# Designing a nanobody against ribosomal protein bS6

The target was bS6, a protein of the bacterial small ribosomal subunit, and the binder was a nanobody (VHH). The site spanned a helix, the strands beside it and a loop near the target's C-terminus.

Target sequence: MIRKYEACILIDPGLDHSELEEEINNILEILKSSGTNVVHHELWGRRTLMYPIKKKNEGYYYLFHFETTPDTLKKINDGLKHREKVLRTLILNIKEFPEFTKNGESESQ

Starting nanobody: EVQLQASGGGLVQAGGSLRLSCAASRSISSFFSSGWYRQAPGKQRELVASILSGGTTTYPDSVKGRFAISRDNAENTVYLQMNSLKPEDTAVYYCNTASIDDGRFWGQGTQVTVSS

Predicted starting complex, target first:
């Protein structure tokens, strides 16, 4: 049974740009190797946290929109939990994907 | 600031192929990601392909196996090879790049029309 998900991944703010790119690549490989239907992904950049997570007051947020089964989602979540530099994962089952053009893409026009 | 120039669109018969190009005004090796999106009339813009600096590619199921994204750092160009085209692939295709510090930049669209 295919469901729609939004995943927001919080990544260690201490990574330099090369390390951050490598971590994002590793995360996407987890999704790709599971055979999920990825319909959008985007780096939101560095954000301040309302409360510390693993003694950090900031983090890089990376957003995914994808379709998969609940069983496959469990495997994805387990893969993400084992990544040392992933501070938090929040995955929501959603009814419909939001419009991508409103999430900052059209501001450059 | 990055300028992107997409080209290579056109009219093609179903089953045909096209190769889209996206030339960047700066070195594409400095971007952590590059991608192609498309938008058909009355529809939302949707991902078609992305490639990260580490080489990971991502495709939605609708194009997987038919489309291939690639980068040529020497030419500062991102390509989309589209094979086995279907009428439902008809759309304006947009390229983009993203850097960690400067966000995402979009090119002008190029029209792809697939006749049955």
């Amino acid at each position: 049974m295919i469901r729609k998900y939004e995943a927001c991944i919080l990544i260690d703010p201490g990574l330099d740009h090369s390390e951050l790119e490598e971590e994002i690549n590793n995360i996407l490989e987890i999704l790709k190797s599971s055979g999920t239907n990825v319909v959008h992904h985007e780096l939101w950049g560095r954000r301040t946290l309302m409360y510390p997570i693993k003694k950090k007051n900031e983090g890089y947020y990376y957003l995914f929109h994808f379709e998969t089964t609940p069983d496959t989602l469990k495997k994805i979540n387990d893969g993400l939990k084992h990544r040392e530099k992933v501070l938090r994962t929040l995955i929501l089952n959603i009814k419909e994907f939001p419009e991508f053009t409103k999430n900052g893409e059209s501001e450059s026009q | 600031e990055v300028q992107l120039q997409a080209s290579g669109g056109g009219l093609v018969q179903a089953g045909g192929s096209l190769r889209l190009s996206c030339a960047a005004s700066r070195s594409i090796s400095s971007f952590f990601s590059s991608g192609w999106y498309r938008q058909a009339p009355g529809k939302q813009r949707e991902l078609v392909a992305s490639i990260l600096s580490g080489g990971t590619t991502t495709y939605p199921d609708s194009v997987k196996g038919r489309f291939a994204i690639s980068r040529d750092n020497a030419e500062n160009t991102v390509y989309l090879q589209m094979n086995s085209l279907k009428p439902e692939d008809t759309a304006v295709y947009y390229c983009n790049t993203a850097s960690i510090d400067d966000g995402r930049f979009w090119g002008q669209g190029t029209q792809v029309t697939v006749s049955s």

The target's helix presented H17, L20, E21, I24, N25, L28, E29 and K32, the strands N37 to L43, Y60 and Y62, and the loop E99, F100 and K102. Numbering is sequential along each chain and follows no antibody scheme.

All structures and binding outcomes here were computed, and none was measured. Each candidate was one swap in the current lead, initially the starting nanobody, and was compared with that lead. Only helpful swaps were kept.

## 1. F32->S

F32->S, in CDR1, was predicted to be very harmful. Phenylalanine had rested against target E21, I24 and Y62, and serine left the binder without a reliable placement. The ring probably filled space between helix and strand that a small polar group could not.

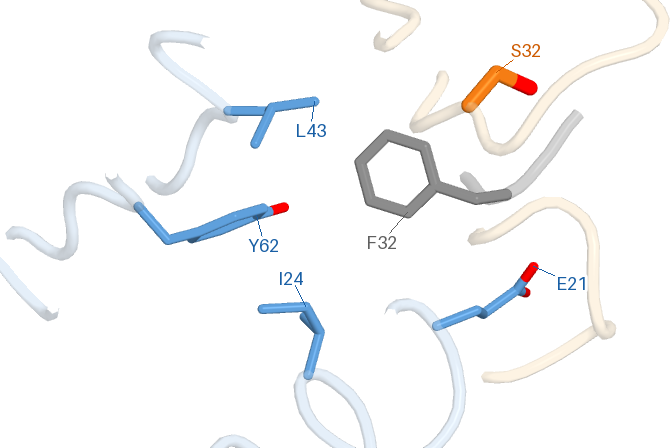
F32->S near target E21, I24, L43 and Y62, with the old side chain gray, the new one orange and target residues blue. Dashes in these pictures mark polar contacts in a single prediction; the text goes by what most predictions agree on, which may be fewer bonds.

## 2. F32->N

At the same position, F32->N was predicted to be harmful. Asparagine made none of the ring's contacts, and binder T56 lost its hydrogen bond to target E29. The binder's neighboring F31 settled against target H17, E21 and L43, perhaps compensating in part.

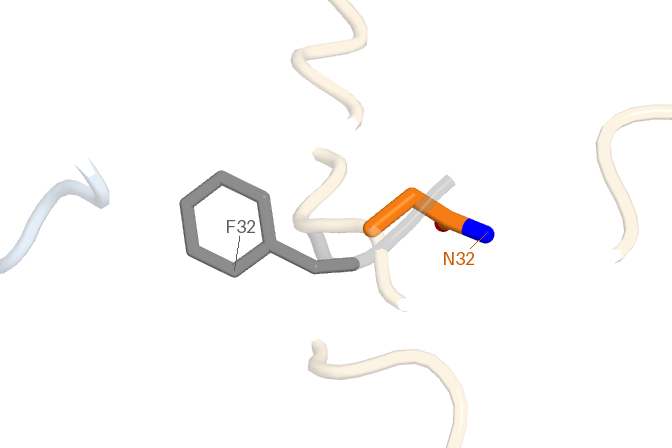
F32->N, with the old binder laid onto the new pose and no target residue near enough to draw.

## 3. S50->Y

The prediction for S50->Y in CDR2 was strongly harmful. Serine had hydrogen-bonded to target H41, whereas tyrosine gave no dependable pose. Its hydroxyl sits much farther from the backbone and probably could not stand in for serine's.

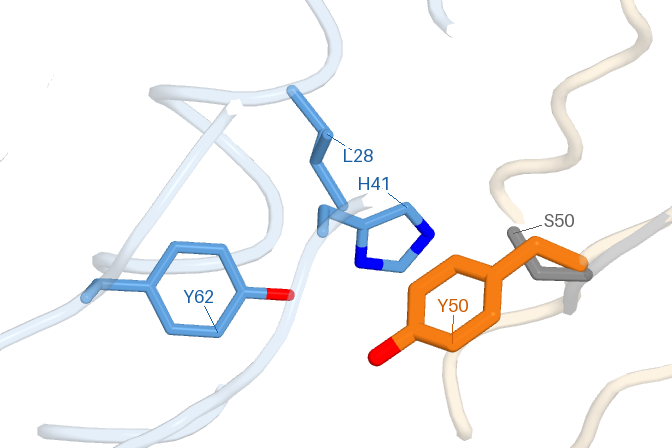
S50->Y, laid onto the earlier pose, with target L28, H41 and Y62.

## 4. L52->T

L52->T, also in CDR2, came out as very harmful in the prediction. Leucine had lain along the target helix at I24, N25 and L28, and without it the docking became uncertain. Shorter, more polar threonine likely covered this largely hydrophobic patch poorly.

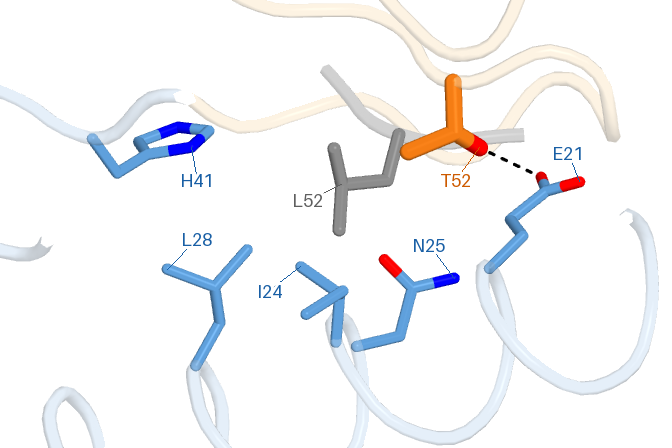
L52->T with target E21, I24, N25, L28 and H41.

## 5. F32->G

F32->G was predicted to do severe harm. Glycine removed the side chain that had met target E21, I24 and Y62, and no convincing complex emerged. Together with serine and asparagine, it suggested a need for hydrophobic bulk here.

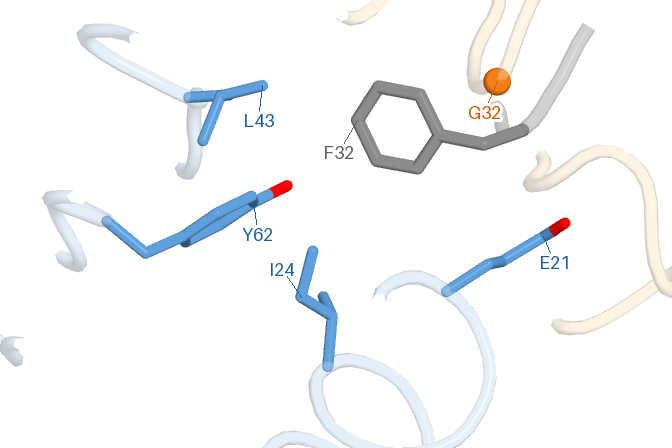
F32->G with target E21, I24, L43 and Y62.

## 6. T57->P

Proline in CDR2, T57->P, was predicted to be harmful. The backbone hydrogen bond to target K32 survived, but binder L52 slid from target N25 and L28 toward E21, and binder T56 also left L28. Proline's rigid ring may have reshaped the loop.

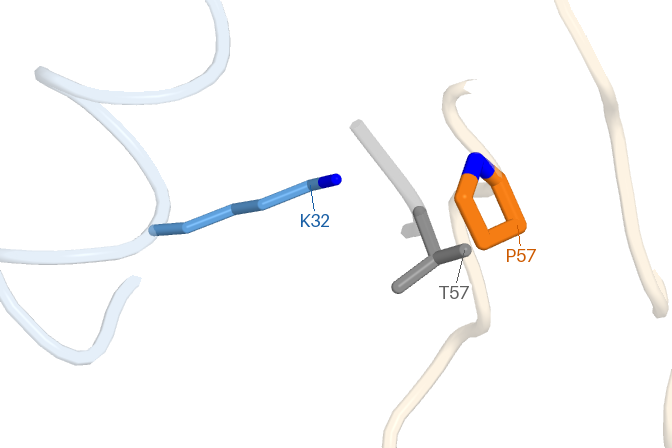
T57->P beside target K32.

## 7. D101->G

In CDR3, D101->G was predicted to be harmful. Aspartate's hydrogen bond to target H17 disappeared, and CDR2 traded packing on target N25 and L28 for contacts with E21. The bond may have helped hold the binder in register along the helix.

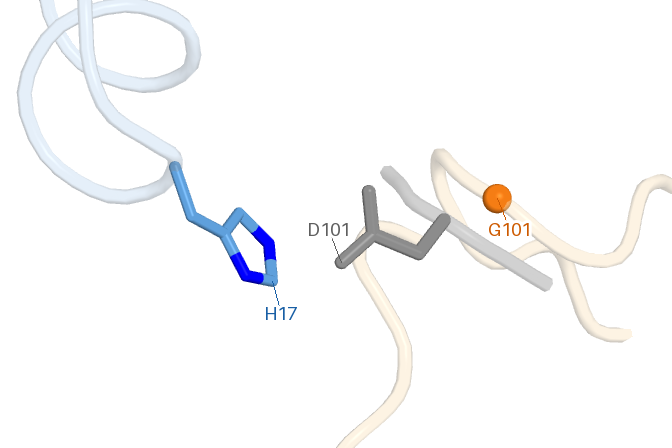
D101->G beside target H17.

## 8. T58->N

T58->N, in CDR2, was predicted to be helpful and became the current lead. Threonine had only leaned on target V38. Asparagine kept that contact, reached target L28 and hydrogen-bonded to the V38 backbone, so its longer amide side chain apparently suited the gap between helix and strand. Framework Y37 also gained packing on target F100.

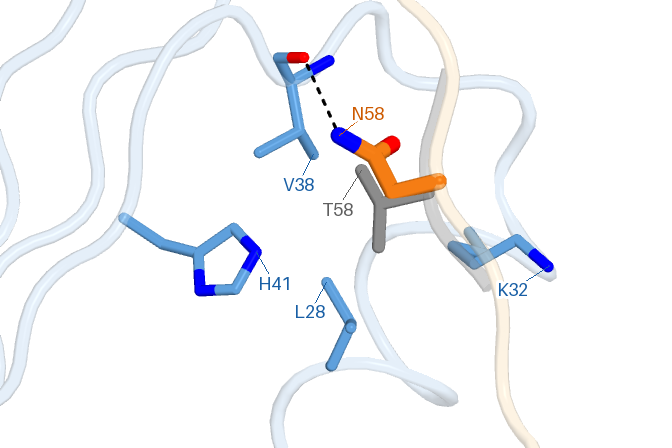
T58->N with target L28, K32, V38 and H41.

## 9. I100->T

The CDR3 swap I100->T was predicted to be highly harmful. In the current lead, isoleucine touched target H17, L20, E21 and L43. Threonine retained only L43, and the binder shifted, pulling CDR2 off target L28. Threonine is branched like isoleucine but probably offered too little nonpolar surface.

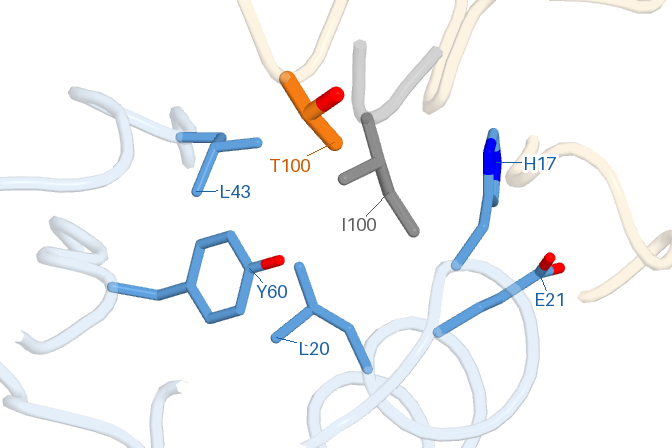
I100->T with target H17, L20, E21, L43 and Y60.

## 10. S30->N

For S30->N in CDR1, the predicted effect was very harmful. Serine had no consistent contact with the target, yet the candidate could not be placed with confidence. The contacts did not explain this result.

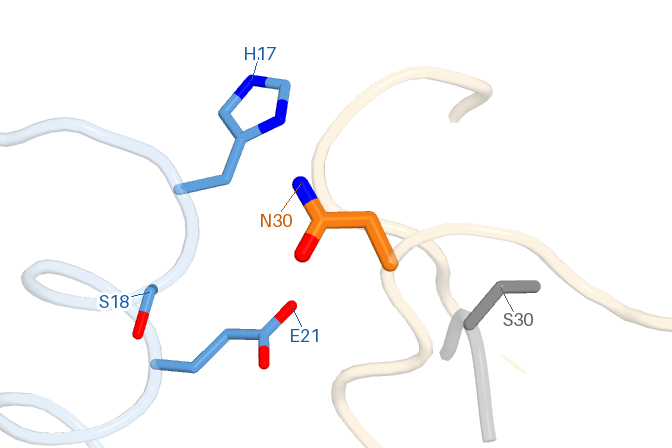
S30->N, laid onto the earlier pose, with target H17, S18 and E21.

## 11. I100->L

I100->L was predicted to be severely harmful. Leucine kept target H17 and reached Y60 but lost L20, E21 and L43. The binder moved, breaking the hydrogen bond from its S50 to target H41. Since leucine matches isoleucine in size and is similarly hydrophobic, shape seemed to matter too.

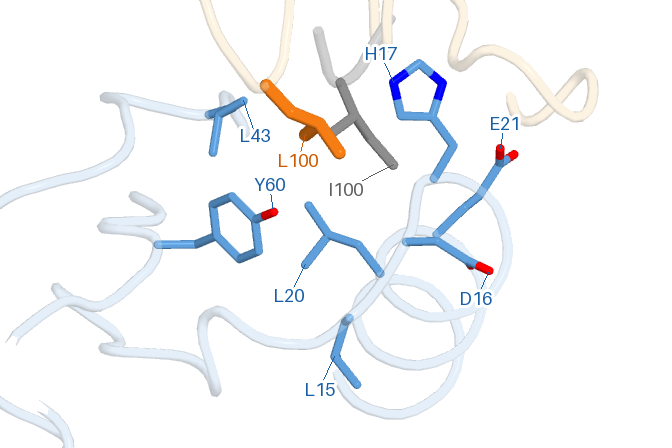
I100->L with target L15, D16, H17, L20, E21, L43 and Y60.

## 12. D101->G

Made now in the lead carrying N58, D101->G was predicted to be very harmful. The hydrogen bond to target H17 vanished again, and binder I100 lost touch with target E21. Flexible glycine may have loosened CDR3 as well as removing its polar anchor.

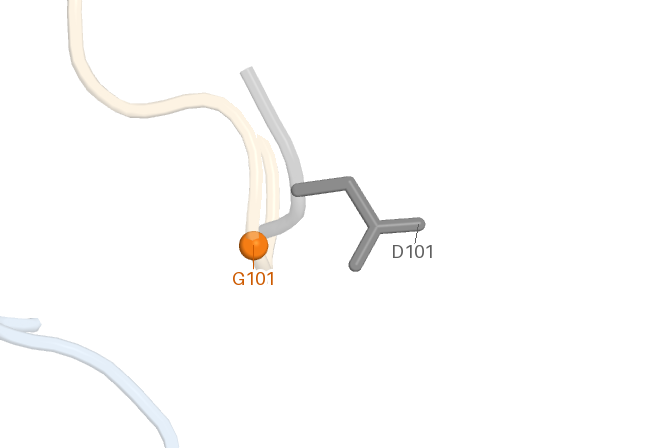
D101->G, with the old binder laid onto the new pose and no target residue within drawing range.

## 13. G54->R

A strongly harmful effect was predicted for G54->R in CDR2. Glycine had only grazed target N25, and arginine yielded no trustworthy binding mode. The long side chain may have crowded the helix, or the loop may have needed glycine's backbone freedom.

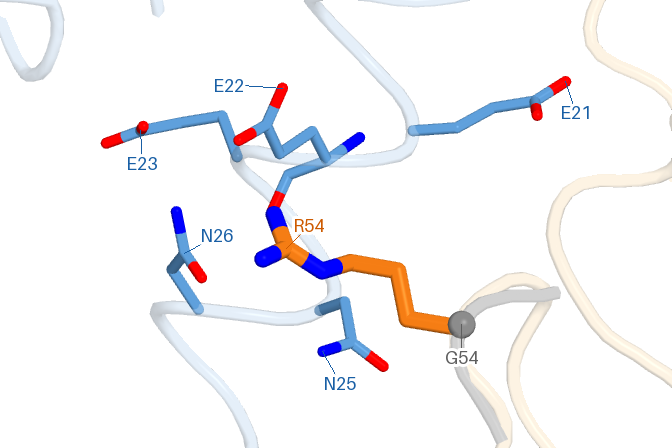
G54->R, laid onto the earlier pose, with target E21, E22, E23, N25 and N26.

## 14. D101->S

D101->S was predicted to be very harmful. Although serine can hydrogen-bond, it did not take over the link to target H17. The binder shifted, its F32 leaving target L43 and its L52 and T56 leaving L28. Aspartate's reach or charge probably supplied what both serine and glycine lacked.

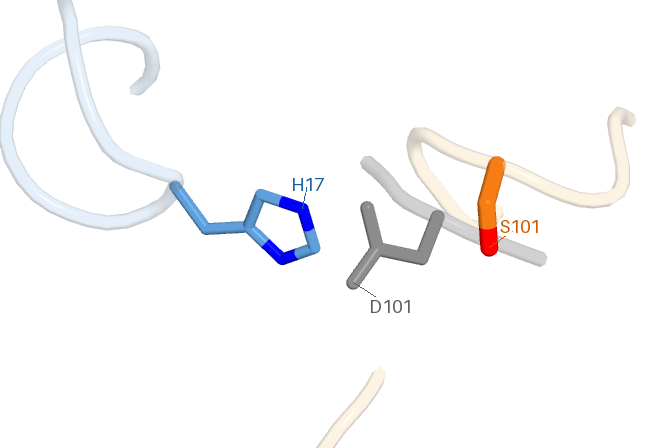
D101->S beside target H17.

## 15. N58->W

Returning to CDR2, N58->W was predicted to be highly harmful. Asparagine had fitted against target L28 and V38 and bonded to the V38 backbone, while tryptophan left the complex poorly defined. Its double ring was probably too large for the gap.

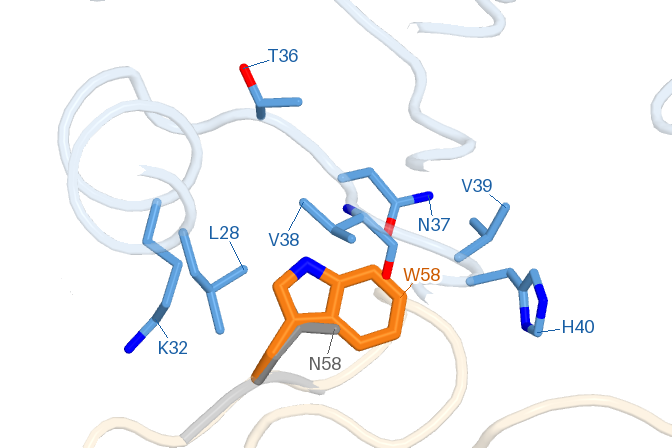
N58->W, laid onto the earlier pose, with target L28, K32 and T36 through H40.

## 16. N58->D

N58->D was also predicted to be very harmful. Aspartate has nearly asparagine's shape, yet no credible pose replaced the contacts with target L28 and V38. It lacks the amide's hydrogen-bond donor and would put a charge against nonpolar side chains, either of which could explain the loss.

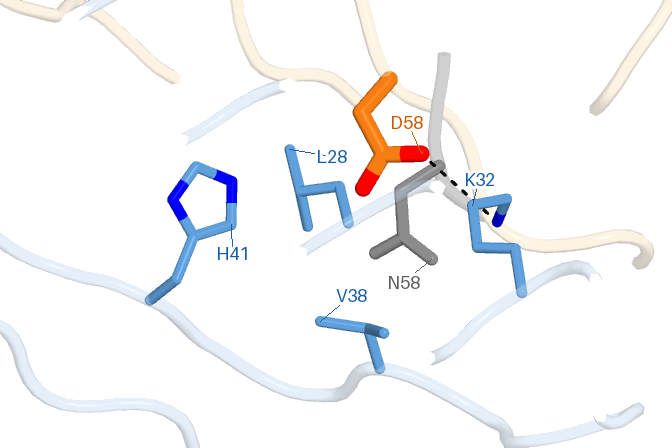
N58->D with target L28, K32, V38 and H41.

## 17. Y59->M

The prediction marked Y59->M, in CDR2, as strongly harmful. Neither side chain engaged the target steadily, but binder L52 and T56 came off target L28, and binder F32 off L43. New contacts with target E21 and T101 did not compensate. Tyrosine may have supported the loop from within the nanobody.

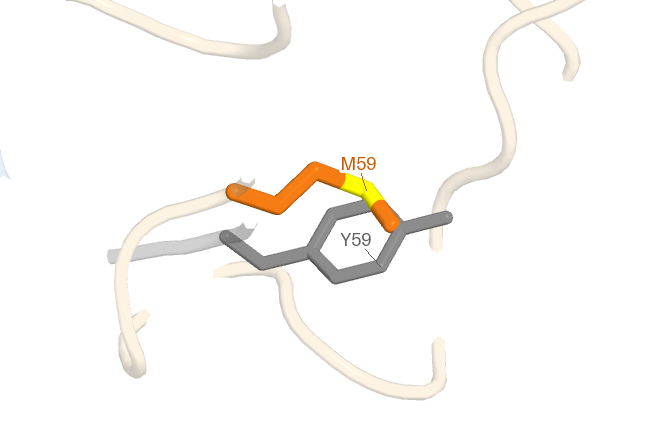
Y59->M, with no target residue close enough to show.

## 18. S50->G

S50->G was predicted to be very harmful. Glycine removed the hydroxyl that had bonded to target H41, and the binder's position became unreliable. As both a larger and a smaller residue fared badly, the short hydrogen bond itself probably mattered.

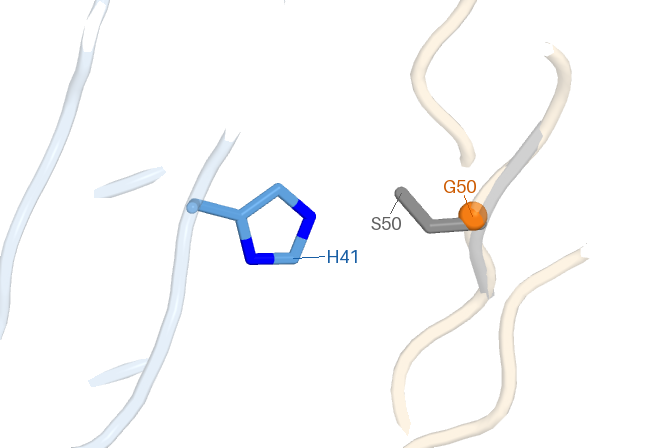
S50->G, laid onto the earlier pose, with target H41.

## 19. S53->K

S53->K, in CDR2, was predicted to be helpful and was kept. Serine had hydrogen-bonded to target E21, whereas lysine packed against it and formed a salt bridge. A long, positive side chain plausibly suited this acidic stretch of helix. Framework R45 also gained contact with target K102, though that brought like charges close together.

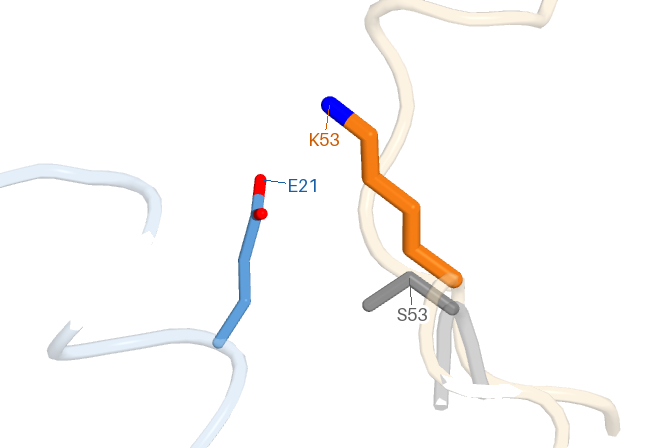
S53->K beside target E21.

## What bS6 wants from a binder

The best design carried T58->N + S53->K. It was predicted to improve on the starting nanobody, with moderate confidence in the modelled interface.

Final nanobody: EVQLQASGGGLVQAGGSLRLSCAASRSISSFFSSGWYRQAPGKQRELVASILKGGTTNYPDSVKGRFAISRDNAENTVYLQMNSLKPEDTAVYYCNTASIDDGRFWGQGTQVTVSS

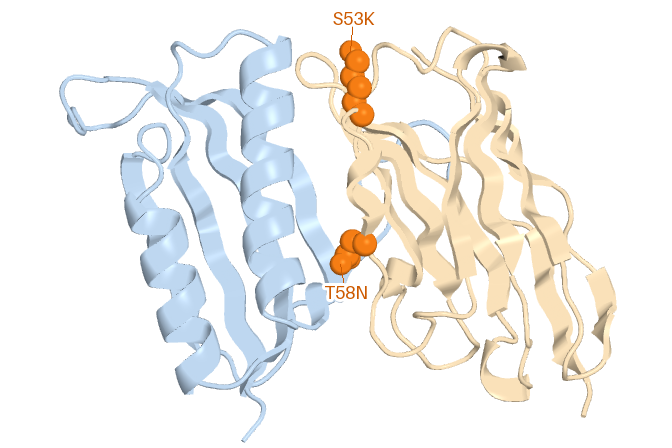
The final complex, with the target pale blue, the binder pale orange and the side chains changed from the start as orange spheres.

The predictions favored well-fitted hydrophobic side chains along the target's helix and neighboring strands: binder F32 on I24, L43 and Y62, binder L52 on I24 and L28, and binder I100 on L20 and L43. Around these, they favored specific polar partners: serine at 50 for target H41, aspartate at 101 for H17, lysine at 53 for E21 and a neutral amide at 58 for the V38 backbone. Framework contacts with target V39, H40 and F100 completed the interface, but those binder positions were never varied.

The predictions argued against small or polar replacements for the hydrophobic residues, and even against leucine at 100. They also disfavored tyrosine or glycine at 50, arginine at 54, proline at 57, and tryptophan or aspartate at 58. Binder S30 and Y59 were best left alone despite having no lasting target contact. Several harmful swaps pulled CDR2 away from target L28, making that packing worth preserving.